# Fitting an antibody to the strands and helix of a DUF1902 protein

A surface that mixes charged and greasy side chains poses an awkward problem: a binder has to cover the hydrocarbon without stranding the charges away from water or a partner. The target here, a DUF1902 domain-containing protein from Pseudomonadota, presented such a surface to an antibody Fv, spread across several strands and a helix.

Target sequence: MPTGKMIHVKAIWDDEANVWVAESDDIPGLITEASGWERLMEKLRVLIPELLEANGMLEEGTESEIPFHLLGERRETIHYRAA

Starting antibody: VH: EVQLLESGGGLVQPGGSLRLSCAASGFTLSDYGMSWVRQAPGKGLEWVSSISAVKSHPYYADSVKGRFTISRDNSKNTLYLQMNSLRAEDTAVYYCARIKPDQDVDQSYLDVWGQGTTVTVSS VL: QAVLTQPASLSASPGASASLTCTLRSGLSVVKDVIYWYQQKPGSPPQYLLRYYSDSNKQQGSGVPSRFSGSKDASANAGILLISGLQSEDEADYYCMIEDVDRFVFGGGTKLTVL

The two are predicted to dock like this:
Amino acid sequence: MPTGKMIHVKAIWDDEANVWVAESDDIPGLITEASGWERLMEKLRVLIPELLEANGMLEEGTESEIPFHLLGERRETIHYRAA
Amino acid sequence: EVQLLESGGGLVQPGGSLRLSCAASGFTLSDYGMSWVRQAPGKGLEWVSSISAVKSHPYYADSVKGRFTISRDNSKNTLYLQMNSLRAEDTAVYYCARIKPDQDVDQSYLDVWGQGTTVTVSS
Amino acid sequence: QAVLTQPASLSASPGASASLTCTLRSGLSVVKDVIYWYQQKPGSPPQYLLRYYSDSNKQQGSGVPSRFSGSKDASANAGILLISGLQSEDEADYYCMIEDVDRFVFGGGTKLTVL
């Protein structure tokens, strides 16, 4: 559990589906998607503790904060017309 | 016309297995998330499992996790539910349903439902 | 501690209105949730009716009559399906639903009888 360890989550934008897809090497089984960043954050706040508990990575009877780092990557193309 | 047609239900003994199929027509299955929802006799609706459009990631209700497996075959435009270690409480009509994005609220709902296939788990 | 609670049955007269409630459990807030509604007639699969988030952000299902509408009662922590001008074909089971992080959660359903 989080005695100084930061959980890293990476979100990659999928251009075909128009969603962020979030995964983490630090949390086995974590994968989720959302079209907006705020909804993705809402899902992660629920899924991260749920999966940590399911994977036996939480100490029982402990109330604590679970810090995590979310890094998003999105590539975009701007179409413009010069005057 | 968008349609979903379930098949593969039947009578099975406790501990047995069945595979349900859901044939999709009128749309490309791989473009959507899909869901299984069941309804026990005289009871309400219970979500069972979903598979996401992107990466085909499976999700399960706690009551079926480890026993059921959702999958799809995009070349056949067909969704599957493999049900193992069946119990009496799994007796229900099983519906497949299409997950439609609701982008104005960044959520999803079930816009198209099949007619259902009946699974009876009994000695 | 059901996540969504609906009364098991409700009766109303033809031409009247019915107000079907879907109450969220303690710890959830109806103000923050999108409430989806489904109709199921005997022998048939459910059909999507509508969803409600706010008066400016709501959606009617295709072909669903305008006499079906959604709202919320924040003080009761409940979503509401209003059916006005009740007709005999409105006799059905009605389910509310929310999406709870990659999962769908249904209420227990309300059987509406039109007498």
């Amino acid at each position: 559990m989080p005695t100084g360890k930061m959980i890293h989550v990476k979100a990659i934008w999928d251009d075909e589906a128009n969603v962020w897809v979030a995964e983490s090497d630090d949390i086995p089984g974590l994968i989720t998607e959302a079209s907006g960043w705020e909804r993705l954050m809402e899902k992660l706040r629920v899924l991260i503790p749920e999966l940590l508990e399911a994977n036996g990575m939480l100490e029982e009877g402990t109330e604590s904060e679970i810090p995590f780092h979310l890094l998003g990557e999105r590539r975009e193309t701007i179409h413009y017309r010069a005057a | 016309e968008v349609q979903l047609l379930e098949s593969g239900g039947g009578l099975v003994q406790p501990g047995g297995s069945l595979r349900l199929s859901c044939a999709a027509s009128g749309f490309t299955l791989s473009d959507y998330g899909m869901s299984w929802v069941r309804q026990a006799p005289g009871k309400g609706l219970e979500w069972v499992s979903s598979i996401s459009a992107v990466k085909s990631h499976p999700y399960y209700a706690d009551s079926v996790k480890g026993r059921f497996t959702i999958s799809r075959d995009n070349s056949k435009n067909t969704l599957y539910l493999q049900m193992n270690s069946l119990r009496a409480e799994d007796t229900a009509v099983y519906y497949c349903a299409r997950i439609k994005p609701d982008q104005d609220v960044d959520q999803s709902y079930l816009d198209v439902w099949g007619q259902g296939t009946t699974v009876t788990v009994s000695s | 501690q059901a996540v969504l609670t609906q009364p098991a049955s409700l009766s109303a007269s033809p031409g009247a209105s019915a107000s079907l409630t879907c109450t969220l459990r303690s710890g959830l807030s109806v103000v923050k949730d999108v409430i989806y509604w489904y109709q199921q007639k005997p022998g048939s699969p459910p059909q999507y009716l509508l969803r409600y988030y706010s008066d400016s952000n709501k959606q009617q299902g295709s072909g669903v009559p305008s006499r079906f509408s959604g709202s919320k009662d924040a003080s009761a922590n409940a979503g509401i399906l209003l059916i006005s001008g009740l007709q005999s074909e409105d006799e059905a089971d009605y389910y509310c639903m929310i999406e709870d992080v990659d999962r769908f959660v249904f209420g227990g359903g309300t059987k509406l009888t039109v007498l």

All structures and effects on binding were computed from a model's assessment of the interface, and none was measured. Numbering runs sequentially along each chain. Antibody residues carry a VH or VL label, and unlabelled residues belong to the target. Each mutant was made from the best design so far, called the baseline, and compared with it.

## The VH loops at the helix and strands

Arginine in place of VH Gln107 was predicted to boost binding greatly. The glutamine, in CDR-H3, had only grazed Arg39 on the target helix, whereas the arginine lay against it. Like charges usually repel, but flat guanidinium groups can stack, which may explain the gain. Elsewhere, the backbone of VL Glu99 gained a hydrogen bond to Arg39, and VL Arg103 lost its salt bridge to Glu50. This mutant became the baseline.

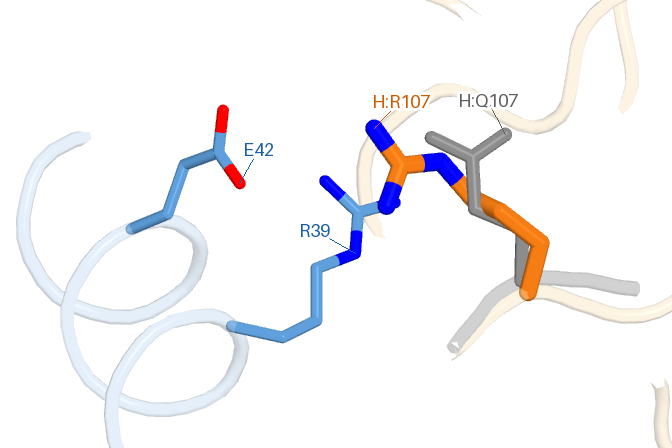
Arginine in place of VH Gln107 near Arg39 and Glu42, with the old side chain gray, the new one orange and target residues blue. These views use one predicted model apiece and draw its polar contacts as dashes; the text counts only contacts that most of the models share.

With arginine in place of VH Val54, predicted affinity decreased. The valine, in CDR-H2, had rested on the strand residues Asp14 and Val21, while the arginine formed a salt bridge with Glu16 in a loop. That apparently did not repay the disturbance nearby: VH Lys55 lost its salt bridge to Glu23 and its contact with Ile31, and VH Tyr59 lost its hydrogen bond to the Ile31 backbone. Valine stayed.

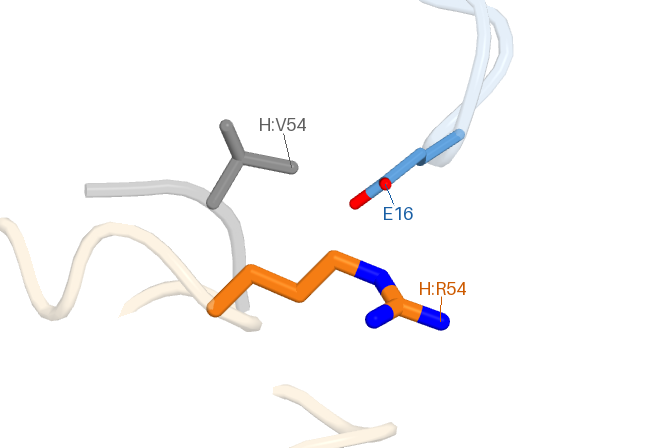
Arginine in place of VH Val54 near target Glu16, with the old binder laid onto the new pose.

Valine in place of VH His57 was predicted to be harmful. Both side chains touched Ile31, but in the mutant VH Val54 came away from Asp14 and Val21. The histidine, which was kept, may help position the rest of CDR-H2.

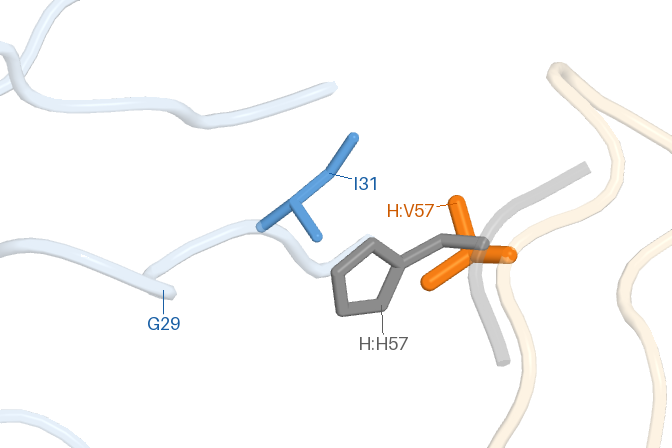
Valine in place of VH His57, with target Gly29 and Ile31.

Valine in place of VH Tyr59 was predicted to be harmless, leaving binding about the same. The tyrosine's hydrogen bond to the Ile31 backbone disappeared, and valine made no lasting contact with the target. That bond may have been worth little more than one to water. The baseline did not change.

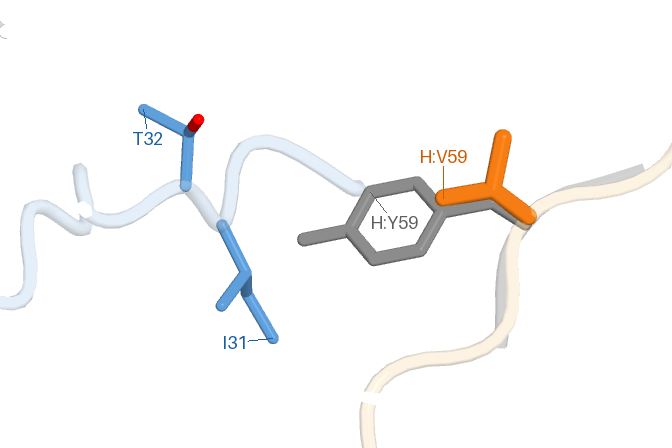
Valine in place of VH Tyr59, with target Ile31 and Thr32.

## CDR-L3 between strand and helix

Isoleucine in place of VL Asp102 was predicted to diminish binding sharply. Aspartate had linked two parts of the site, hydrogen bonding to Thr32 on a strand and pairing with Lys43 on the helix. Isoleucine could do neither and leaned on Leu47 instead. VL Glu99 also lost its salt bridge to Lys43, although VL Arg103 regained Glu50. Depriving Lys43 of its acidic partners was probably costly, and the change was dropped.

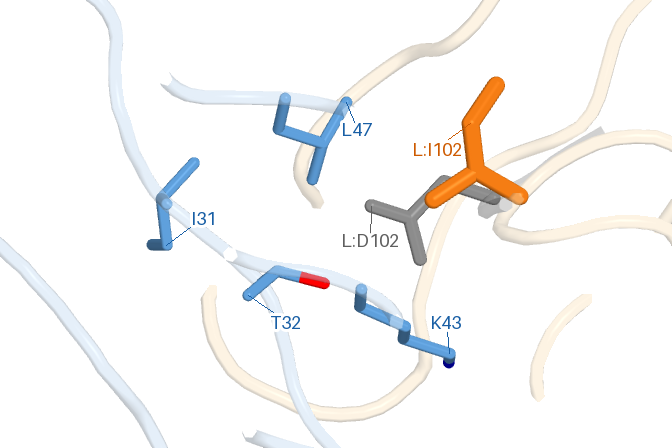
Isoleucine in place of VL Asp102, among target Ile31, Thr32, Lys43 and Leu47.

## Around the target's loops

Leucine in place of VH Pro101 was predicted to be helpful. Proline had made no stable contact, whereas leucine reached from CDR-H3 to Asn18, Val19 and Ser35, and VH Lys55 added packing against Glu23. The longer nonpolar side chain plausibly covered surface that had gone unused. It joined the baseline.

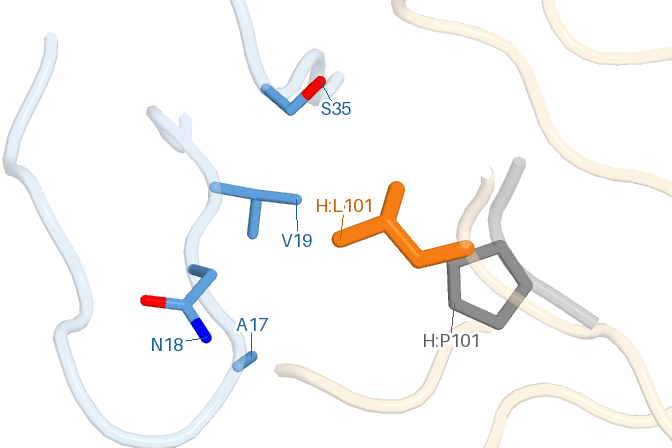
Leucine in place of VH Pro101, with target Ala17, Asn18, Val19 and Ser35.

The next mutant combined arginine in place of VH Ala53, valine in place of VH Tyr59 and leucine in place of VL Phe104, and predicted affinity increased. Where alanine had just brushed Glu33, arginine hydrogen bonded to the Glu16 backbone and lay against Ala17. VH Val59 again gave up the bond to Ile31, and neither residue at VL 104 steadily touched the target. Meanwhile, VH Asp106 gained contact with Ala34, and VH Leu101 loosened from Asn18 and Val19. The arginine's contacts offer one explanation, but the credit could not be divided. All three changes were carried forward.

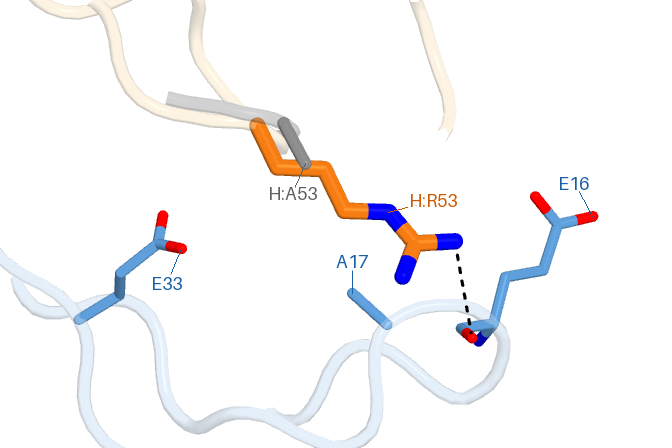
Arginine in place of VH Ala53, with target Glu16, Ala17 and Glu33.

## CDR-L3 along the helix

With proline in place of VL Asp102, predicted affinity fell steeply. Like isoleucine, proline traded the bonds to Thr32 and Lys43 for contact with Leu47. CDR-H2 contacts shifted too, with VH Arg53 gaining salt bridges to Asp14 and Glu33 while the loop lost some of its earlier packing. The missing polar links were again the likely cause, and aspartate remained.

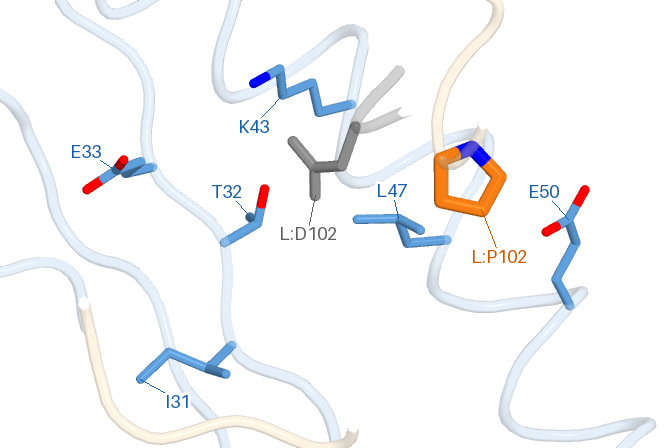
Proline in place of VL Asp102, among target residues including Thr32, Lys43 and Leu47.

Tyrosine in place of VL Val101 was predicted to diminish binding. Valine had nestled against Lys43, Val46 and Leu47 while its backbone hydrogen bonded to Arg39. Tyrosine touched Glu42, Lys43 and Val46, losing both Leu47 and the backbone bond. The ring was perhaps too large to sit in the same spot, and it was not kept.

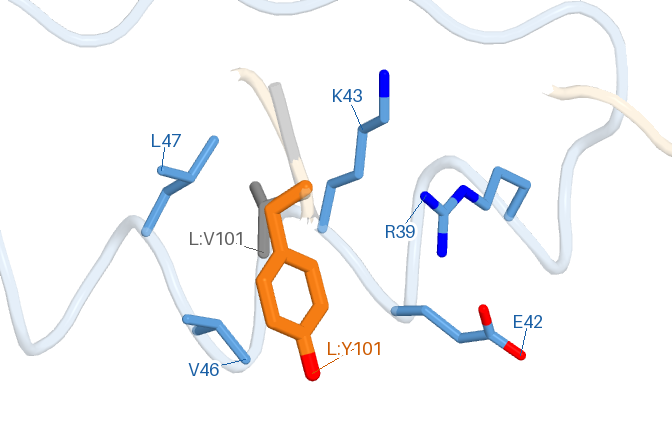
Tyrosine in place of VL Val101, beside target Arg39, Glu42, Lys43, Val46 and Leu47.

Tyrosine in place of VH Val59, isoleucine in place of VH Leu101 and asparagine in place of VL Asp102 were together predicted to be harmful. The tyrosine only skimmed Ile31 and Thr32, and the isoleucine made the same faint contacts as the leucine. Asparagine kept the hydrogen bond to Thr32 and added one to the Ile31 backbone but, being neutral, lost the salt bridge to Lys43, which paired with VL Glu99 instead. This fit a preference for negative charge at VL 102, though the change was not isolated and VH Lys55 also lost packing. The baseline stood.

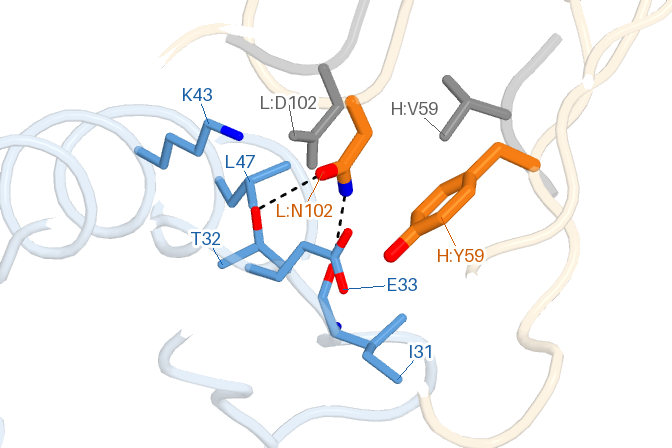
Asparagine in place of VL Asp102 and tyrosine in place of VH Val59, with target residues including Ile31, Thr32 and Lys43.

Leucine in place of VL Val101 lowered predicted affinity. Although just one carbon larger, it held only Lys43 and Val46, giving up Leu47 and the backbone bond to Arg39. Closer packing of VH Leu101 on Val19 and Ser35 did not make up the difference. Shape seemed to matter here as well as greasiness, and valine was retained.

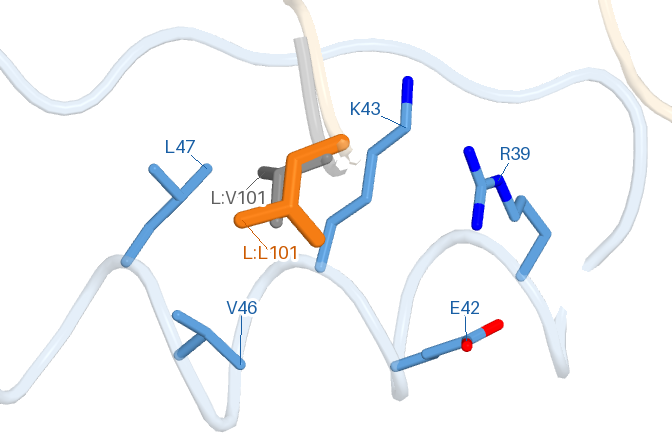
Leucine in place of VL Val101, beside target Arg39, Glu42, Lys43, Val46 and Leu47.

## Across the strands and the helix face

Leucine in place of VH Val54 was predicted to be very harmful. It kept Val21 but left Asp14 for Ile31, Thr32 and Glu33. VH Arg53 exchanged its contact with Ala17 for salt bridges to Asp14 and Glu33, while VH Lys55 lost Val21 and its salt bridge to Glu23. Arginine at VH 54 had broken that same bridge, suggesting that longer side chains there push the loop out of register. The mutant was set aside.

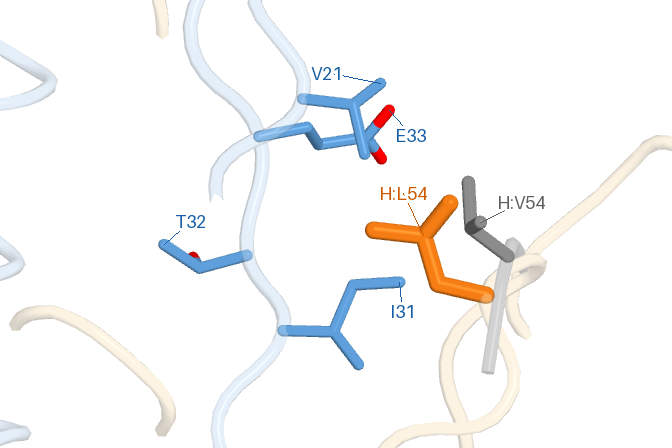
Leucine in place of VH Val54 near target Val21, Ile31, Thr32 and Glu33, with the old binder laid onto the new pose.

With methionine in place of VH Ser52, serine in place of VH Asp106 and leucine in place of VH Arg107, predicted affinity decreased greatly. Methionine pressed on Glu33, which the old serine had hardly reached. The new serine preserved aspartate's hydrogen bonds to Ser35 and Gly36 but not its contact with Ala34, and leucine still touched Arg39. However, VL Glu99 lost both its hydrogen bond and its salt bridge to Arg39. A disrupted network around that arginine may have been responsible, though no single change could be blamed. None was kept.

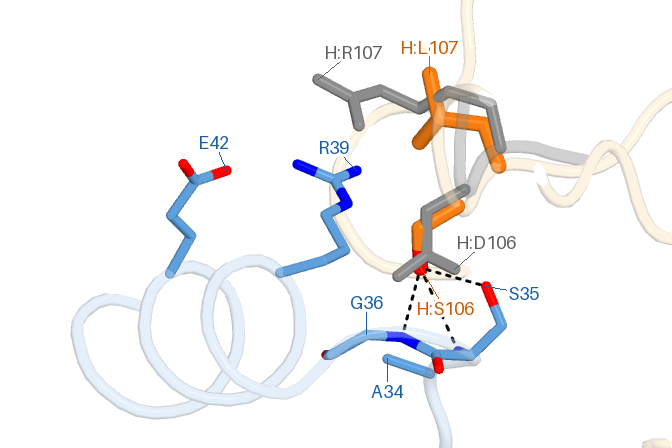
Serine in place of VH Asp106 and leucine in place of VH Arg107, with target Ala34, Ser35, Gly36, Arg39 and Glu42.

Lysine in place of VL Asp102 was predicted to diminish binding severely. The bonds to Thr32 and Lys43 vanished, and the new side chain, presumably repelled by Lys43, paired with Glu50. A salt bridge farther along the helix appeared to be no substitute, and the baseline kept its aspartate.

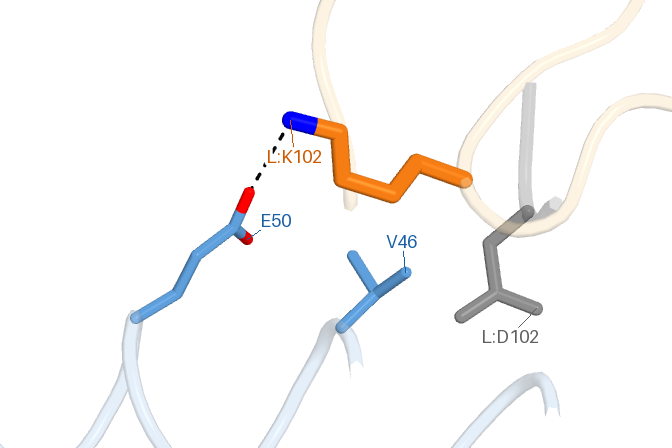
Lysine in place of VL Asp102 near target Val46 and Glu50, with the old binder laid onto the new pose.

Glycine in place of VH Ser52, threonine in place of VH Lys55 and phenylalanine in place of VH Leu101 were jointly predicted to be highly harmful. Phenylalanine settled against Val19 and Ser35 more closely than leucine had, and glycine made no steady contact. Threonine only grazed Gly29 and Ile31, forfeiting lysine's packing and its salt bridge to Glu23, while VH Val54 slipped off Asp14 and Val21. A weakened hold on the strands was a plausible cause, although the changes were not tested separately. All three were discarded.

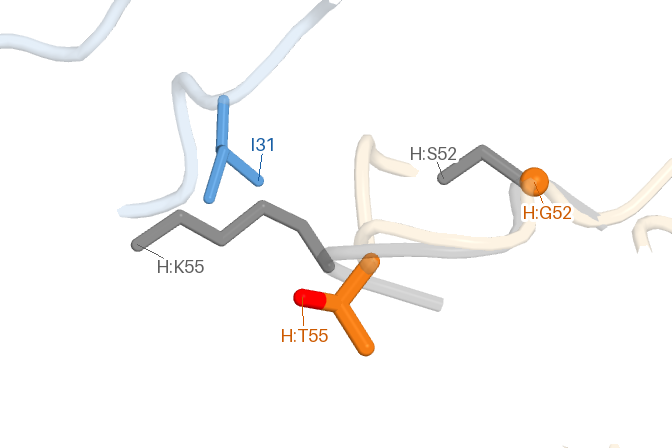
Threonine in place of VH Lys55 and glycine in place of VH Ser52, shown with target Ile31 and the old binder laid onto the new pose.

Glutamine in place of VL Val101 brought a large decrease in predicted affinity. Like tyrosine and leucine, it touched Lys43 and Val46 but lost Leu47 and the backbone bond to Arg39. VL Glu99 gained a salt bridge to Lys43, without rescuing the mutant. Placing a polar amide against a largely nonpolar patch may explain why glutamine fared worst of the three. Valine stayed.

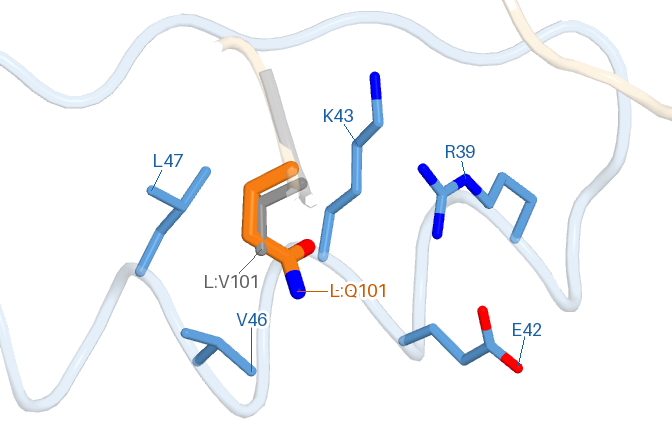
Glutamine in place of VL Val101, beside target Arg39, Glu42, Lys43, Val46 and Leu47.

## The whole interface

The best design overall carried VH Arg53, VH Val59, VH Leu101, VH Arg107 and VL Leu104, and it was predicted to bind far better than the start.

Its sequence: VH: EVQLLESGGGLVQPGGSLRLSCAASGFTLSDYGMSWVRQAPGKGLEWVSSISRVKSHPVYADSVKGRFTISRDNSKNTLYLQMNSLRAEDTAVYYCARIKLDQDVDRSYLDVWGQGTTVTVSS VL: QAVLTQPASLSASPGASASLTCTLRSGLSVVKDVIYWYQQKPGSPPQYLLRYYSDSNKQQGSGVPSRFSGSKDASANAGILLISGLQSEDEADYYCMIEDVDRLVFGGGTKLTVL

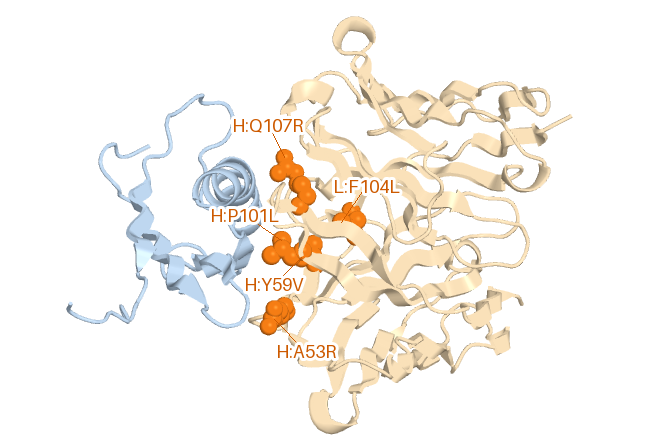
The final complex, with the target pale blue, the binder pale orange and side chains that differ from the start as orange spheres.

At the helix, the predictions favored a compact, branched hydrophobe at VL 101, where valine reached Leu47 and kept its backbone bonded to Arg39. Beside it, they favored a short acid at VL 102 to link Thr32 with Lys43. Arginine at VH 107 suited Arg39 despite the shared charge, and VH Asp106 bonded to Ser35 and Gly36, though it was never changed alone.

On the strands, the preferred arrangement was a small valine at VH 54, histidine at VH 57 against Ile31, and lysine at VH 55 reaching Glu23, though the evidence for lysine was indirect. Leucine was favored over proline at VH 101, arginine at VH 53 had support only as part of a combination, and tyrosine at VH 59 was dispensable.

The predictions argued against larger side chains at VH 54 or VL 101, and against nonpolar or positive ones at VL 102. They also cautioned against judging a change by its new salt bridges, since several mutants gained one, disturbed the surrounding contacts and lost predicted affinity.